The starting design is a 64-residue minibinder that sets its β-strands and a helix against a loop-rich face of gamma-glutamylcyclotransferase from Burkholderiales.

Target sequence: MNTPLFESFAARTPPVTHVFVYGTLRRGDDNDITRLLPAPRLVGHAHVAGTLHHLGAYPGIVLDGPGRVLGEVYAITPALEATLDEIECLYPERTDEYFKRAIDIDVQLPGGSIERVRCICYEYNRAWVGEAPVIASGDWVRDRHPDR

Starting binder sequence: MLYIVFEDGALKFYDDDGNVYELQKKRDEDGKPLFIVTDPDGNEYRYRLSKAAQAFVHELAAAQ

Every structure and binding outcome described here is computed, not measured.

The binder's first strand lays Y3, I4 and F6 against target N31, R35, L36, T83 and E86. On its third strand, K25 and R27 form salt bridges with target E86 and E93. Its helix adds polar contacts, with K51 reaching target T24 and E88, and Q54 and H58 both hydrogen bonding to target N31. Each variant is made from the parent sequence, meaning the best design up to that point.

The first change, I4Y, replaces an isoleucine that rests against target N31 and L36. For this variant, the predicted strength of binding shrinks. The tyrosine keeps both neighbors, reaches target R35 and hydrogen bonds to the N31 backbone, while binder S50 trades contact with target C89 for a bond to the I87 backbone. The larger ring may shift how the binder sits. I4 stays.

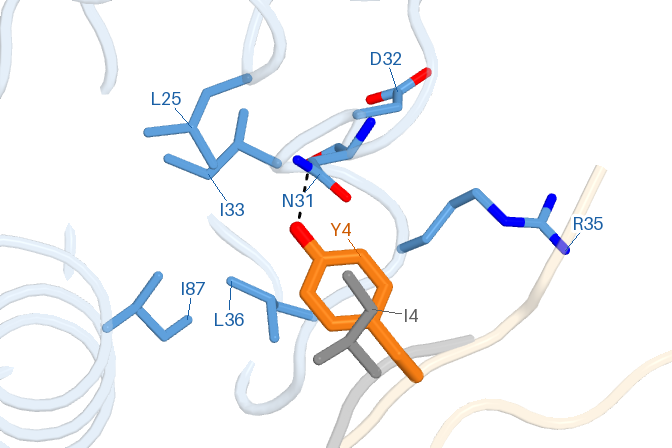
I4Y, with the old side chain in gray, the new one in orange, and target residues including N31, R35 and L36 in blue. Dashes in these pictures mark polar contacts in a single prediction; the text counts only contacts that most of the models share.

M1D puts an aspartate at the binder's N-terminus, where methionine only grazes target R35. Probably, M1D leaves the binder holding the target far less tightly. No reliable bound arrangement emerges, so contacts cannot explain why an acid fares so badly near an arginine. The change is dropped.

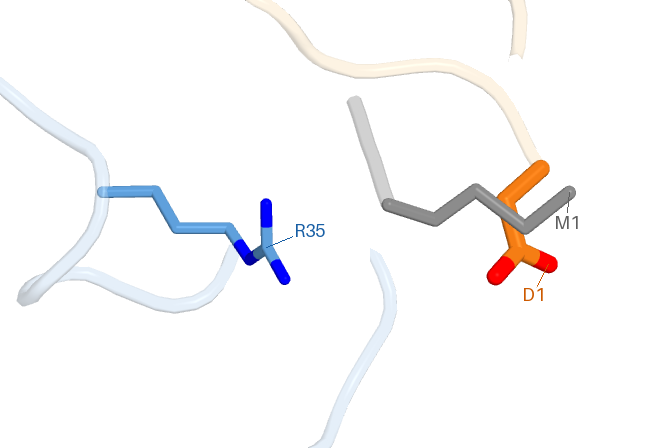
M1D overlaid on the parent's pose, beside target R35.

The next variant combines M1Y with two helix changes, K51L and Q54F. Binder M1 lies near target R35, K51 bonds to target T24 and E88 while leaning on Y58 and Y98, and Q54 bonds to target N31 and the I87 backbone. The modelled interface after these changes is much less stable, and the binder cannot be placed with confidence. Stripping the helix of polar groups is a likely cause, though no change is isolated. None is kept.

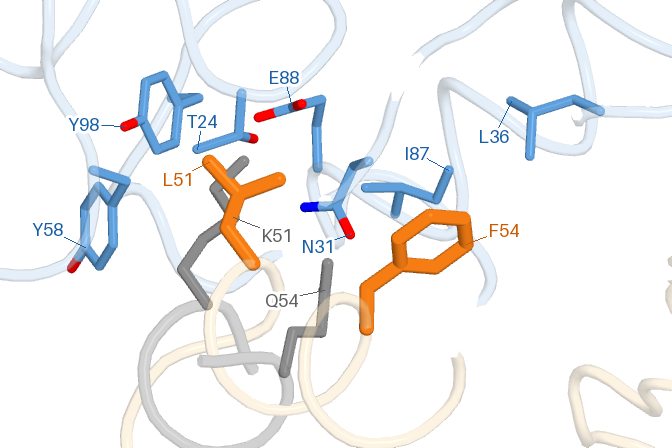
K51L and Q54F among target T24, N31, Y58, I87, E88 and Y98.

I4F places a plain aromatic ring where isoleucine meets target N31 and L36. What it produces is weaker predicted binding. Phenylalanine touches the same two residues, and contacts even appear elsewhere, including binder L49 with target E97. Since tyrosine also loses ground, ring size or shape seems a likelier problem than the hydroxyl. The parent sequence stands.

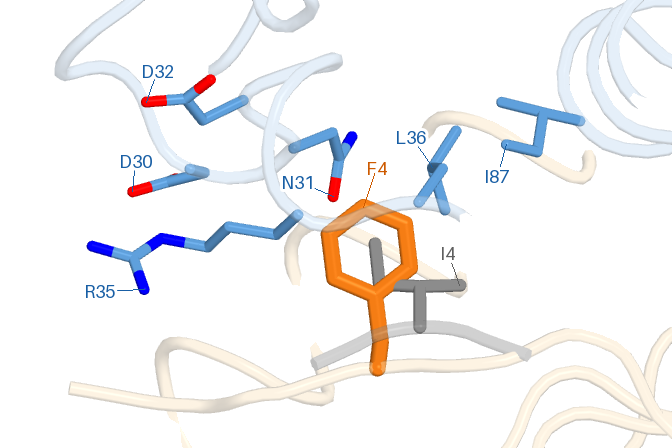
I4F near target N31, R35, L36 and I87.

F6Y and H58K come together. Binder F6 lies against target T83 and E86, while H58 hydrogen bonds to target N31 and the D30 backbone. If this pair is introduced, binding is expected to weaken sharply. The prediction settles on no dependable complex. The added hydroxyl may crowd the target helix, or flexible lysine may fail to reproduce histidine's bonds. Both changes are set aside.

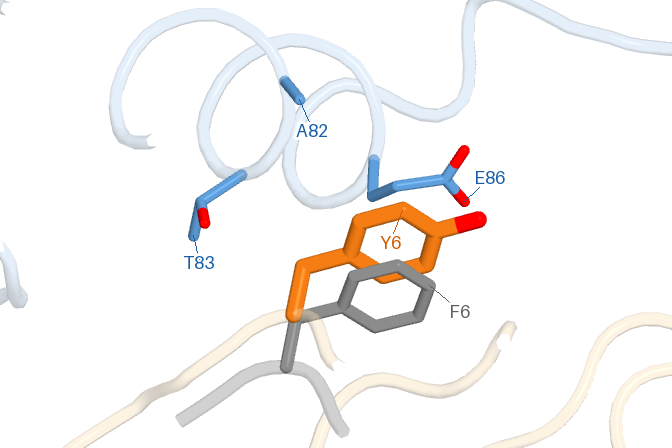
F6Y facing target A82, T83 and E86.

L2E adds a negative charge to the binder's N-terminal loop, where leucine just brushes target R35. As a result, computed affinity roughly holds. Glutamate engages R35 no more than leucine does and forms no salt bridge, suggesting that this side chain contributes little. L2 remains.

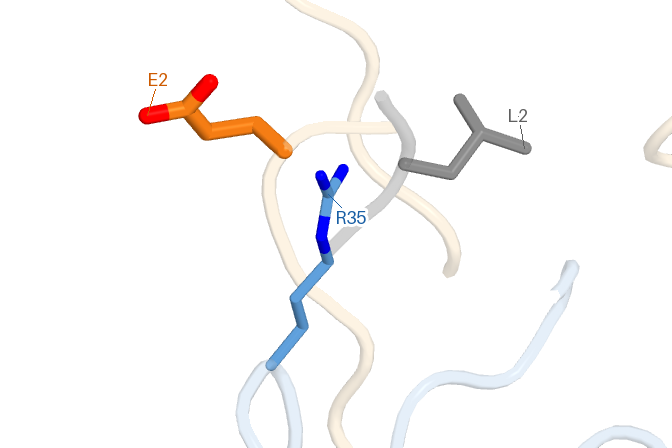
L2E and target R35, with the parent overlaid on the variant's pose.

L11W enlarges a second-strand residue that sits against target I87. For this variant, the predicted strength of binding falls steeply. There is no trustworthy pose to inspect, but an indole may simply be too large for a hydrophobic contact that accommodates leucine. L11 is retained.

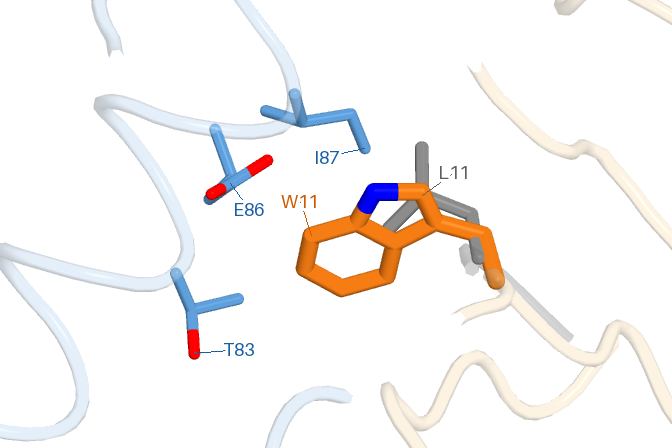
L11W beside target T83, E86 and I87.

I4W and H58N alter two neighbors of target N31, the isoleucine that also touches target L36 and the histidine that also holds target D30. The modelled interface is far less stable afterward. Tryptophan bonds to N31 but loses L36, and asparagine keeps the N31 bond but loses the one to the D30 backbone. Binder Q54 also lets go of N31. The pair appears to disturb a shared polar network, and neither change is adopted.

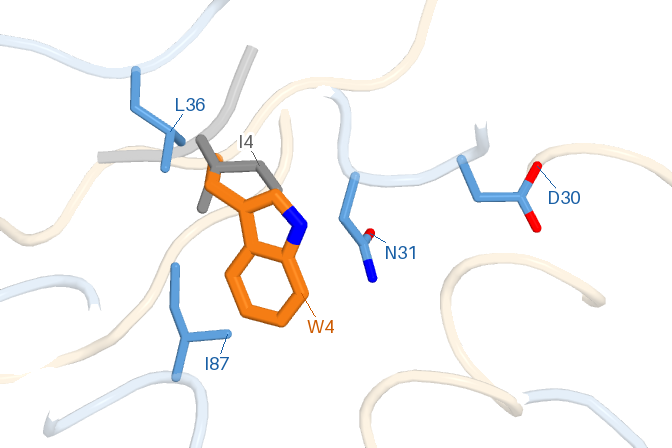
I4W with target D30, N31, L36 and I87.

K25I is paired with H58Y. Binder K25 forms a salt bridge with target E86 and bonds to the Y91 backbone, while H58 engages target D30 and N31. What the pair produces is much weaker predicted binding, with no well-defined placement on the target. Losing the lysine's polar contacts, fitting a longer ring beside D30, or both could be responsible. The parent sequence is unchanged.

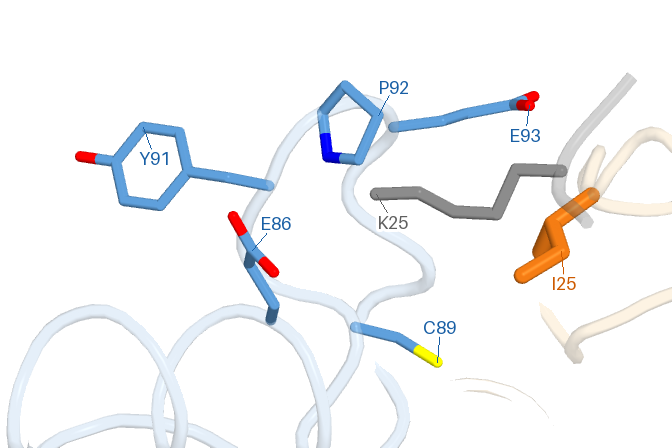
K25I near target E86, Y91, P92 and E93.

H58R changes only the helix histidine that bonds to target D30 and N31. If it is introduced, binding is expected to weaken greatly. No convincing complex results, and here the loss belongs to position 58 alone. Arginine might seem a natural partner for an aspartate, but histidine bonds to the backbone of D30, so compact geometry probably matters more than charge. H58 stays.

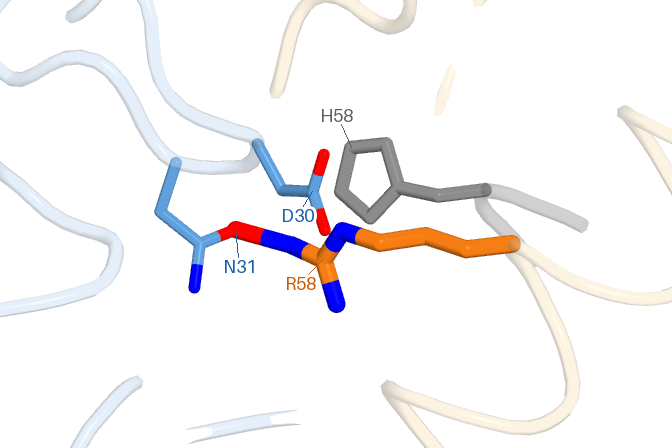
H58R next to target D30 and N31.

Y3R replaces a first-strand tyrosine that leans on target R35. As a result, predicted affinity increases. The arginine itself hardly meets R35, but binder L49 and K51 both gain contact with target E97, while binder K25 loses its bond to the target Y91 backbone. The benefit may come from a small resettling of the binder, since the local contacts do not explain it. Y3R enters the parent sequence.

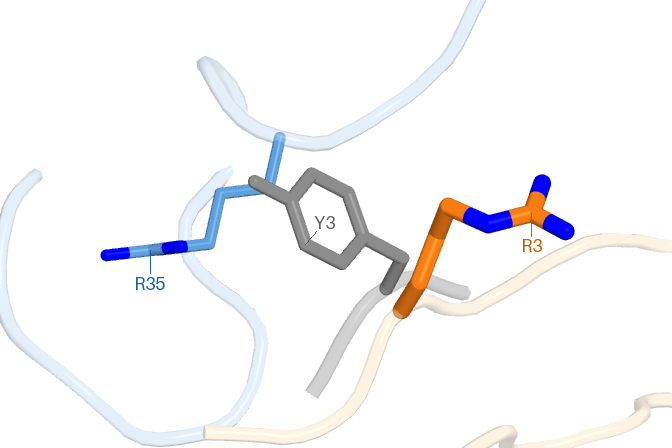
Y3R alongside target R35.

P33A replaces a fourth-strand proline that skims target R94 and T95. Probably, the binder holds the target about as tightly as before. Alanine makes only glancing contact with T95, so both small residues seem to offer this loop little. The change is not carried forward.

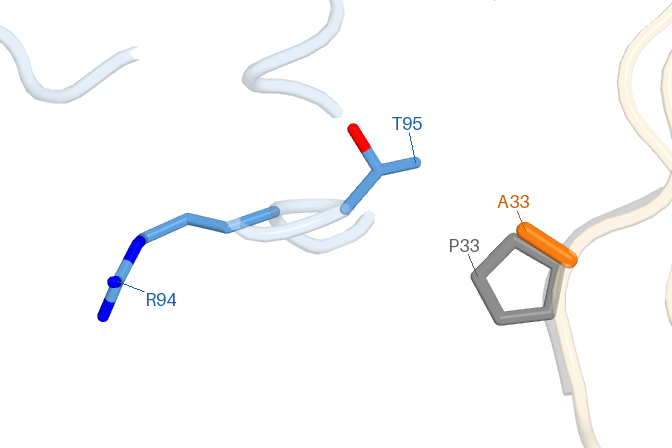
P33A by target R94 and T95.

K25Q substitutes a neutral amide for the lysine paired with target E86. The modelled interface after K25Q is much less stable, and the binder's position becomes uncertain. Loss of the salt bridge is a reasonable explanation, at least with this parent sequence, which stays as it is.

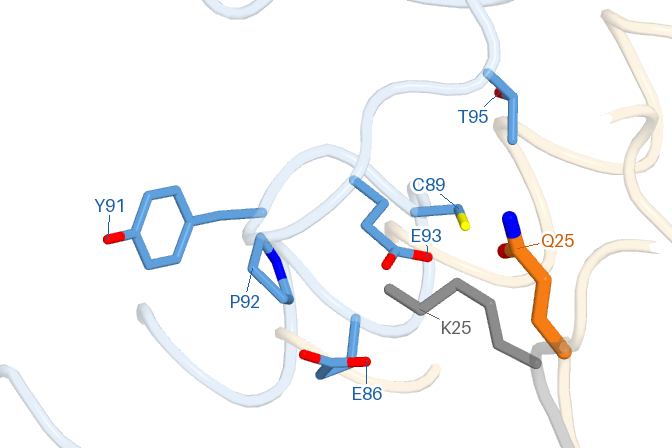
K25Q overlaid on the parent's pose, near target E86, Y91, P92 and E93.

M1R, F6A and K25Q are then made together. In the parent sequence, M1 rests on target R35, F6 lies against target E86, and K25 pairs with that same glutamate. What the trio produces is tighter predicted binding. Binder R1 touches target G28 and R35 and bonds to the G28 backbone, while A6 fits against target T83 and E86. Binder Q25 lies along target P92 and E93, bonding to the E93 backbone, and the backbone of binder A10 gains a bond to target E86.

Removing the phenyl ring may let E86 find this new partner and make the lysine dispensable, although the roles of M1R and F6A cannot be separated. K25Q, very costly alone, evidently depends on its context. All three changes join the parent sequence.

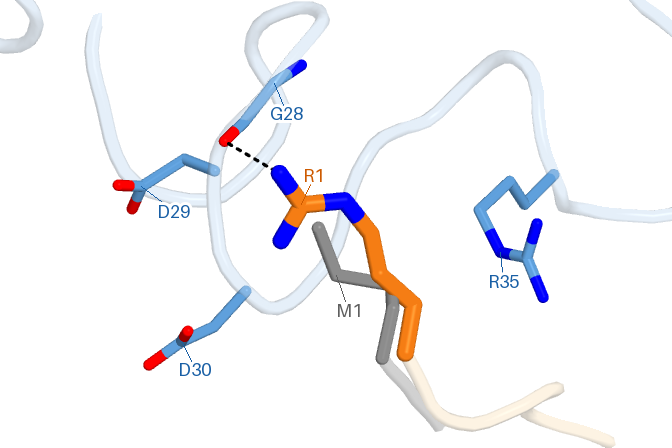
M1R with target G28, D29, D30 and R35.

P33I and Y47F change a proline at the fringe of target T95 and a fifth-strand tyrosine with no lasting target contact. If both are introduced, binding is expected to improve. Isoleucine settles against target E93 and T95, phenylalanine still has no steady partner, and binder R1 loses its packing against target G28. The branched side chain plausibly fills space that proline and alanine leave open, but an indirect effect of Y47F cannot be excluded. Both are carried forward.

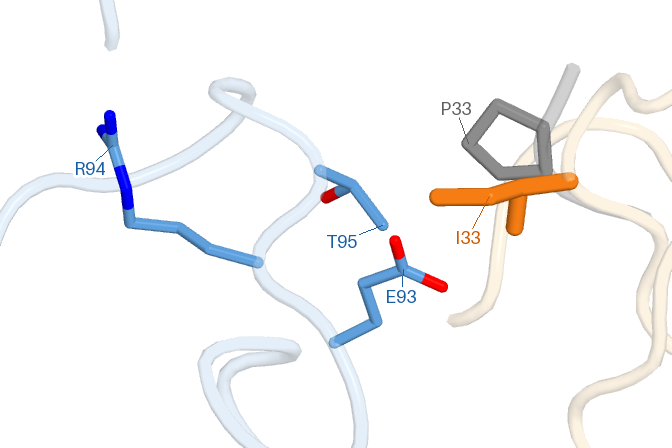
P33I beside target E93, R94 and T95.

F35H puts a smaller, more polar ring where the binder's fourth strand rests on target T95. As a result, computed affinity stays about level. Histidine only brushes T95, which suggests that close packing from this position is not essential. The parent sequence keeps F35.

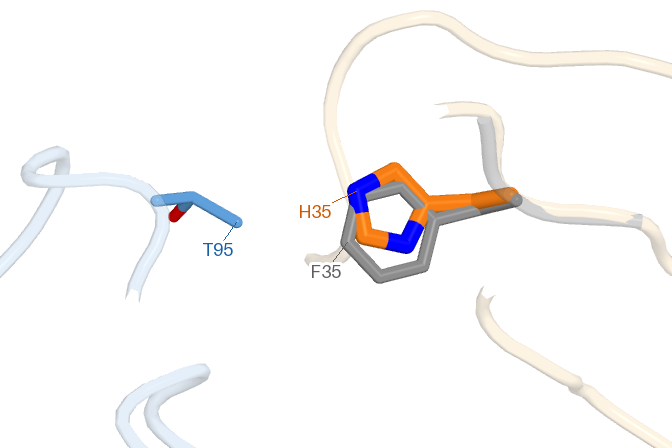
F35H next to target T95.

L2P places proline in the N-terminal loop, where leucine has only marginal contact with target R35. For this variant, the predicted strength of binding is largely unchanged. Proline is equally peripheral, and binder R1 picks up contact with target D30 to no clear benefit. As with glutamate, position 2 appears permissive. L2 is kept.

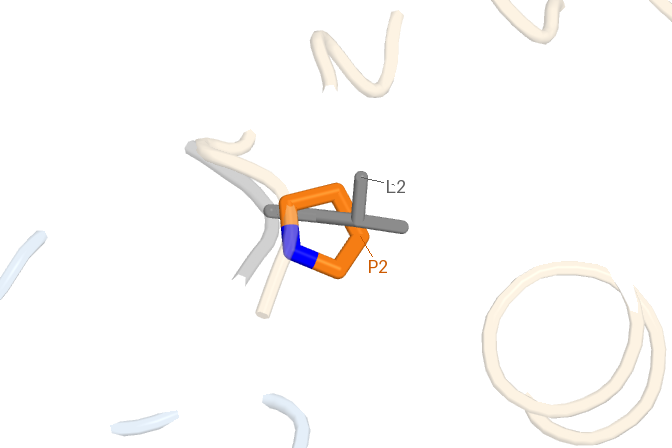
L2P, with no target residue close enough to be drawn.

L49Y alters the loop just before the binder's helix, where leucine contacts target E97 and W128. Probably, it leaves the binder attached less tightly. Tyrosine keeps W128 but loses E97, so the flat ring may be less able than branched leucine to fit against both. The change is dropped.

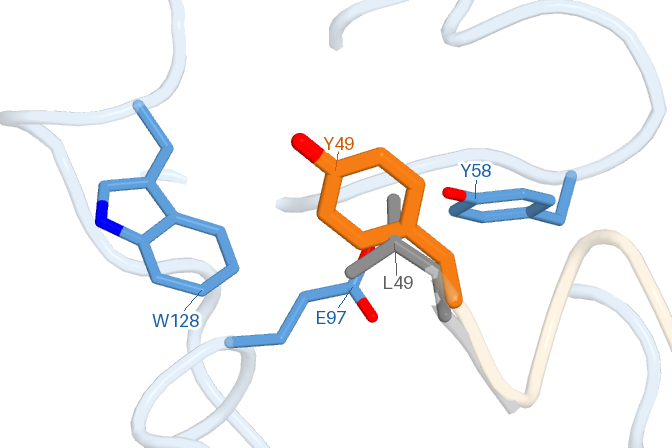
L49Y among target Y58, E97 and W128.

The best design overall carries M1R, Y3R, F6A, K25Q, P33I and Y47F. It is predicted to bind far better than the starting design, with a confidently modelled interface.

Final binder sequence: RLRIVAEDGALKFYDDDGNVYELQQKRDEDGKILFIVTDPDGNEYRFRLSKAAQAFVHELAAAQ

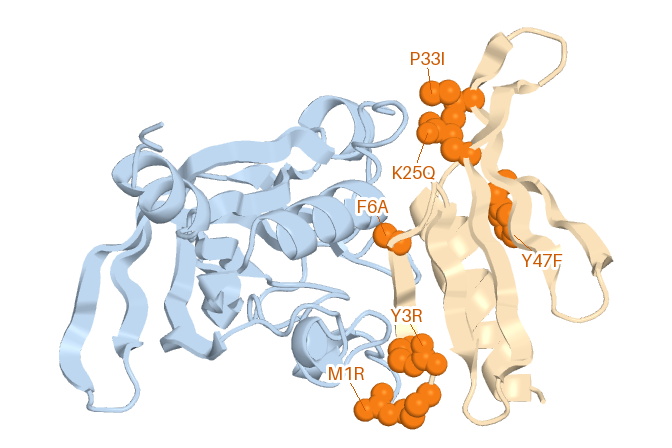
The whole final complex, with the target in pale blue, the binder in pale orange, and side chains that differ from the start as orange spheres.

For this target, the predictions favor a binder helix that keeps its polar contacts: K51 with target T24 and E88, Q54 with target N31 and the I87 backbone, and H58 with target D30 and N31. The case for histidine is the most direct, since K51 and Q54 are changed only in combination. Around the helix, they favor medium-sized aliphatic side chains, with binder I4 on target N31 and L36, L11 on target I87, and L49 on target E97 and W128. Every variant that puts an aromatic ring at one of these three positions fares worse.

Along the target loop from P92 to T95, the favored binder offers an amide at Q25, a salt bridge from R27 to target E93, and branched packing at I33, which arrives together with F47. Q25 is supported only alongside R1 and the small A6, and without them lysine is preferred. Binder positions 2 and 35 tolerate the changes tried.

Choosing residues by charge alone is best avoided. Near the positive target R35, the predictions reject aspartate at binder position 1, yet favor a design with arginines at positions 1 and 3, despite the like charge close to R1. Near the negative target D30, they prefer histidine to arginine at binder position 58. Shape and well-placed hydrogen bonds, often to the target's backbone, appear to be the better guide.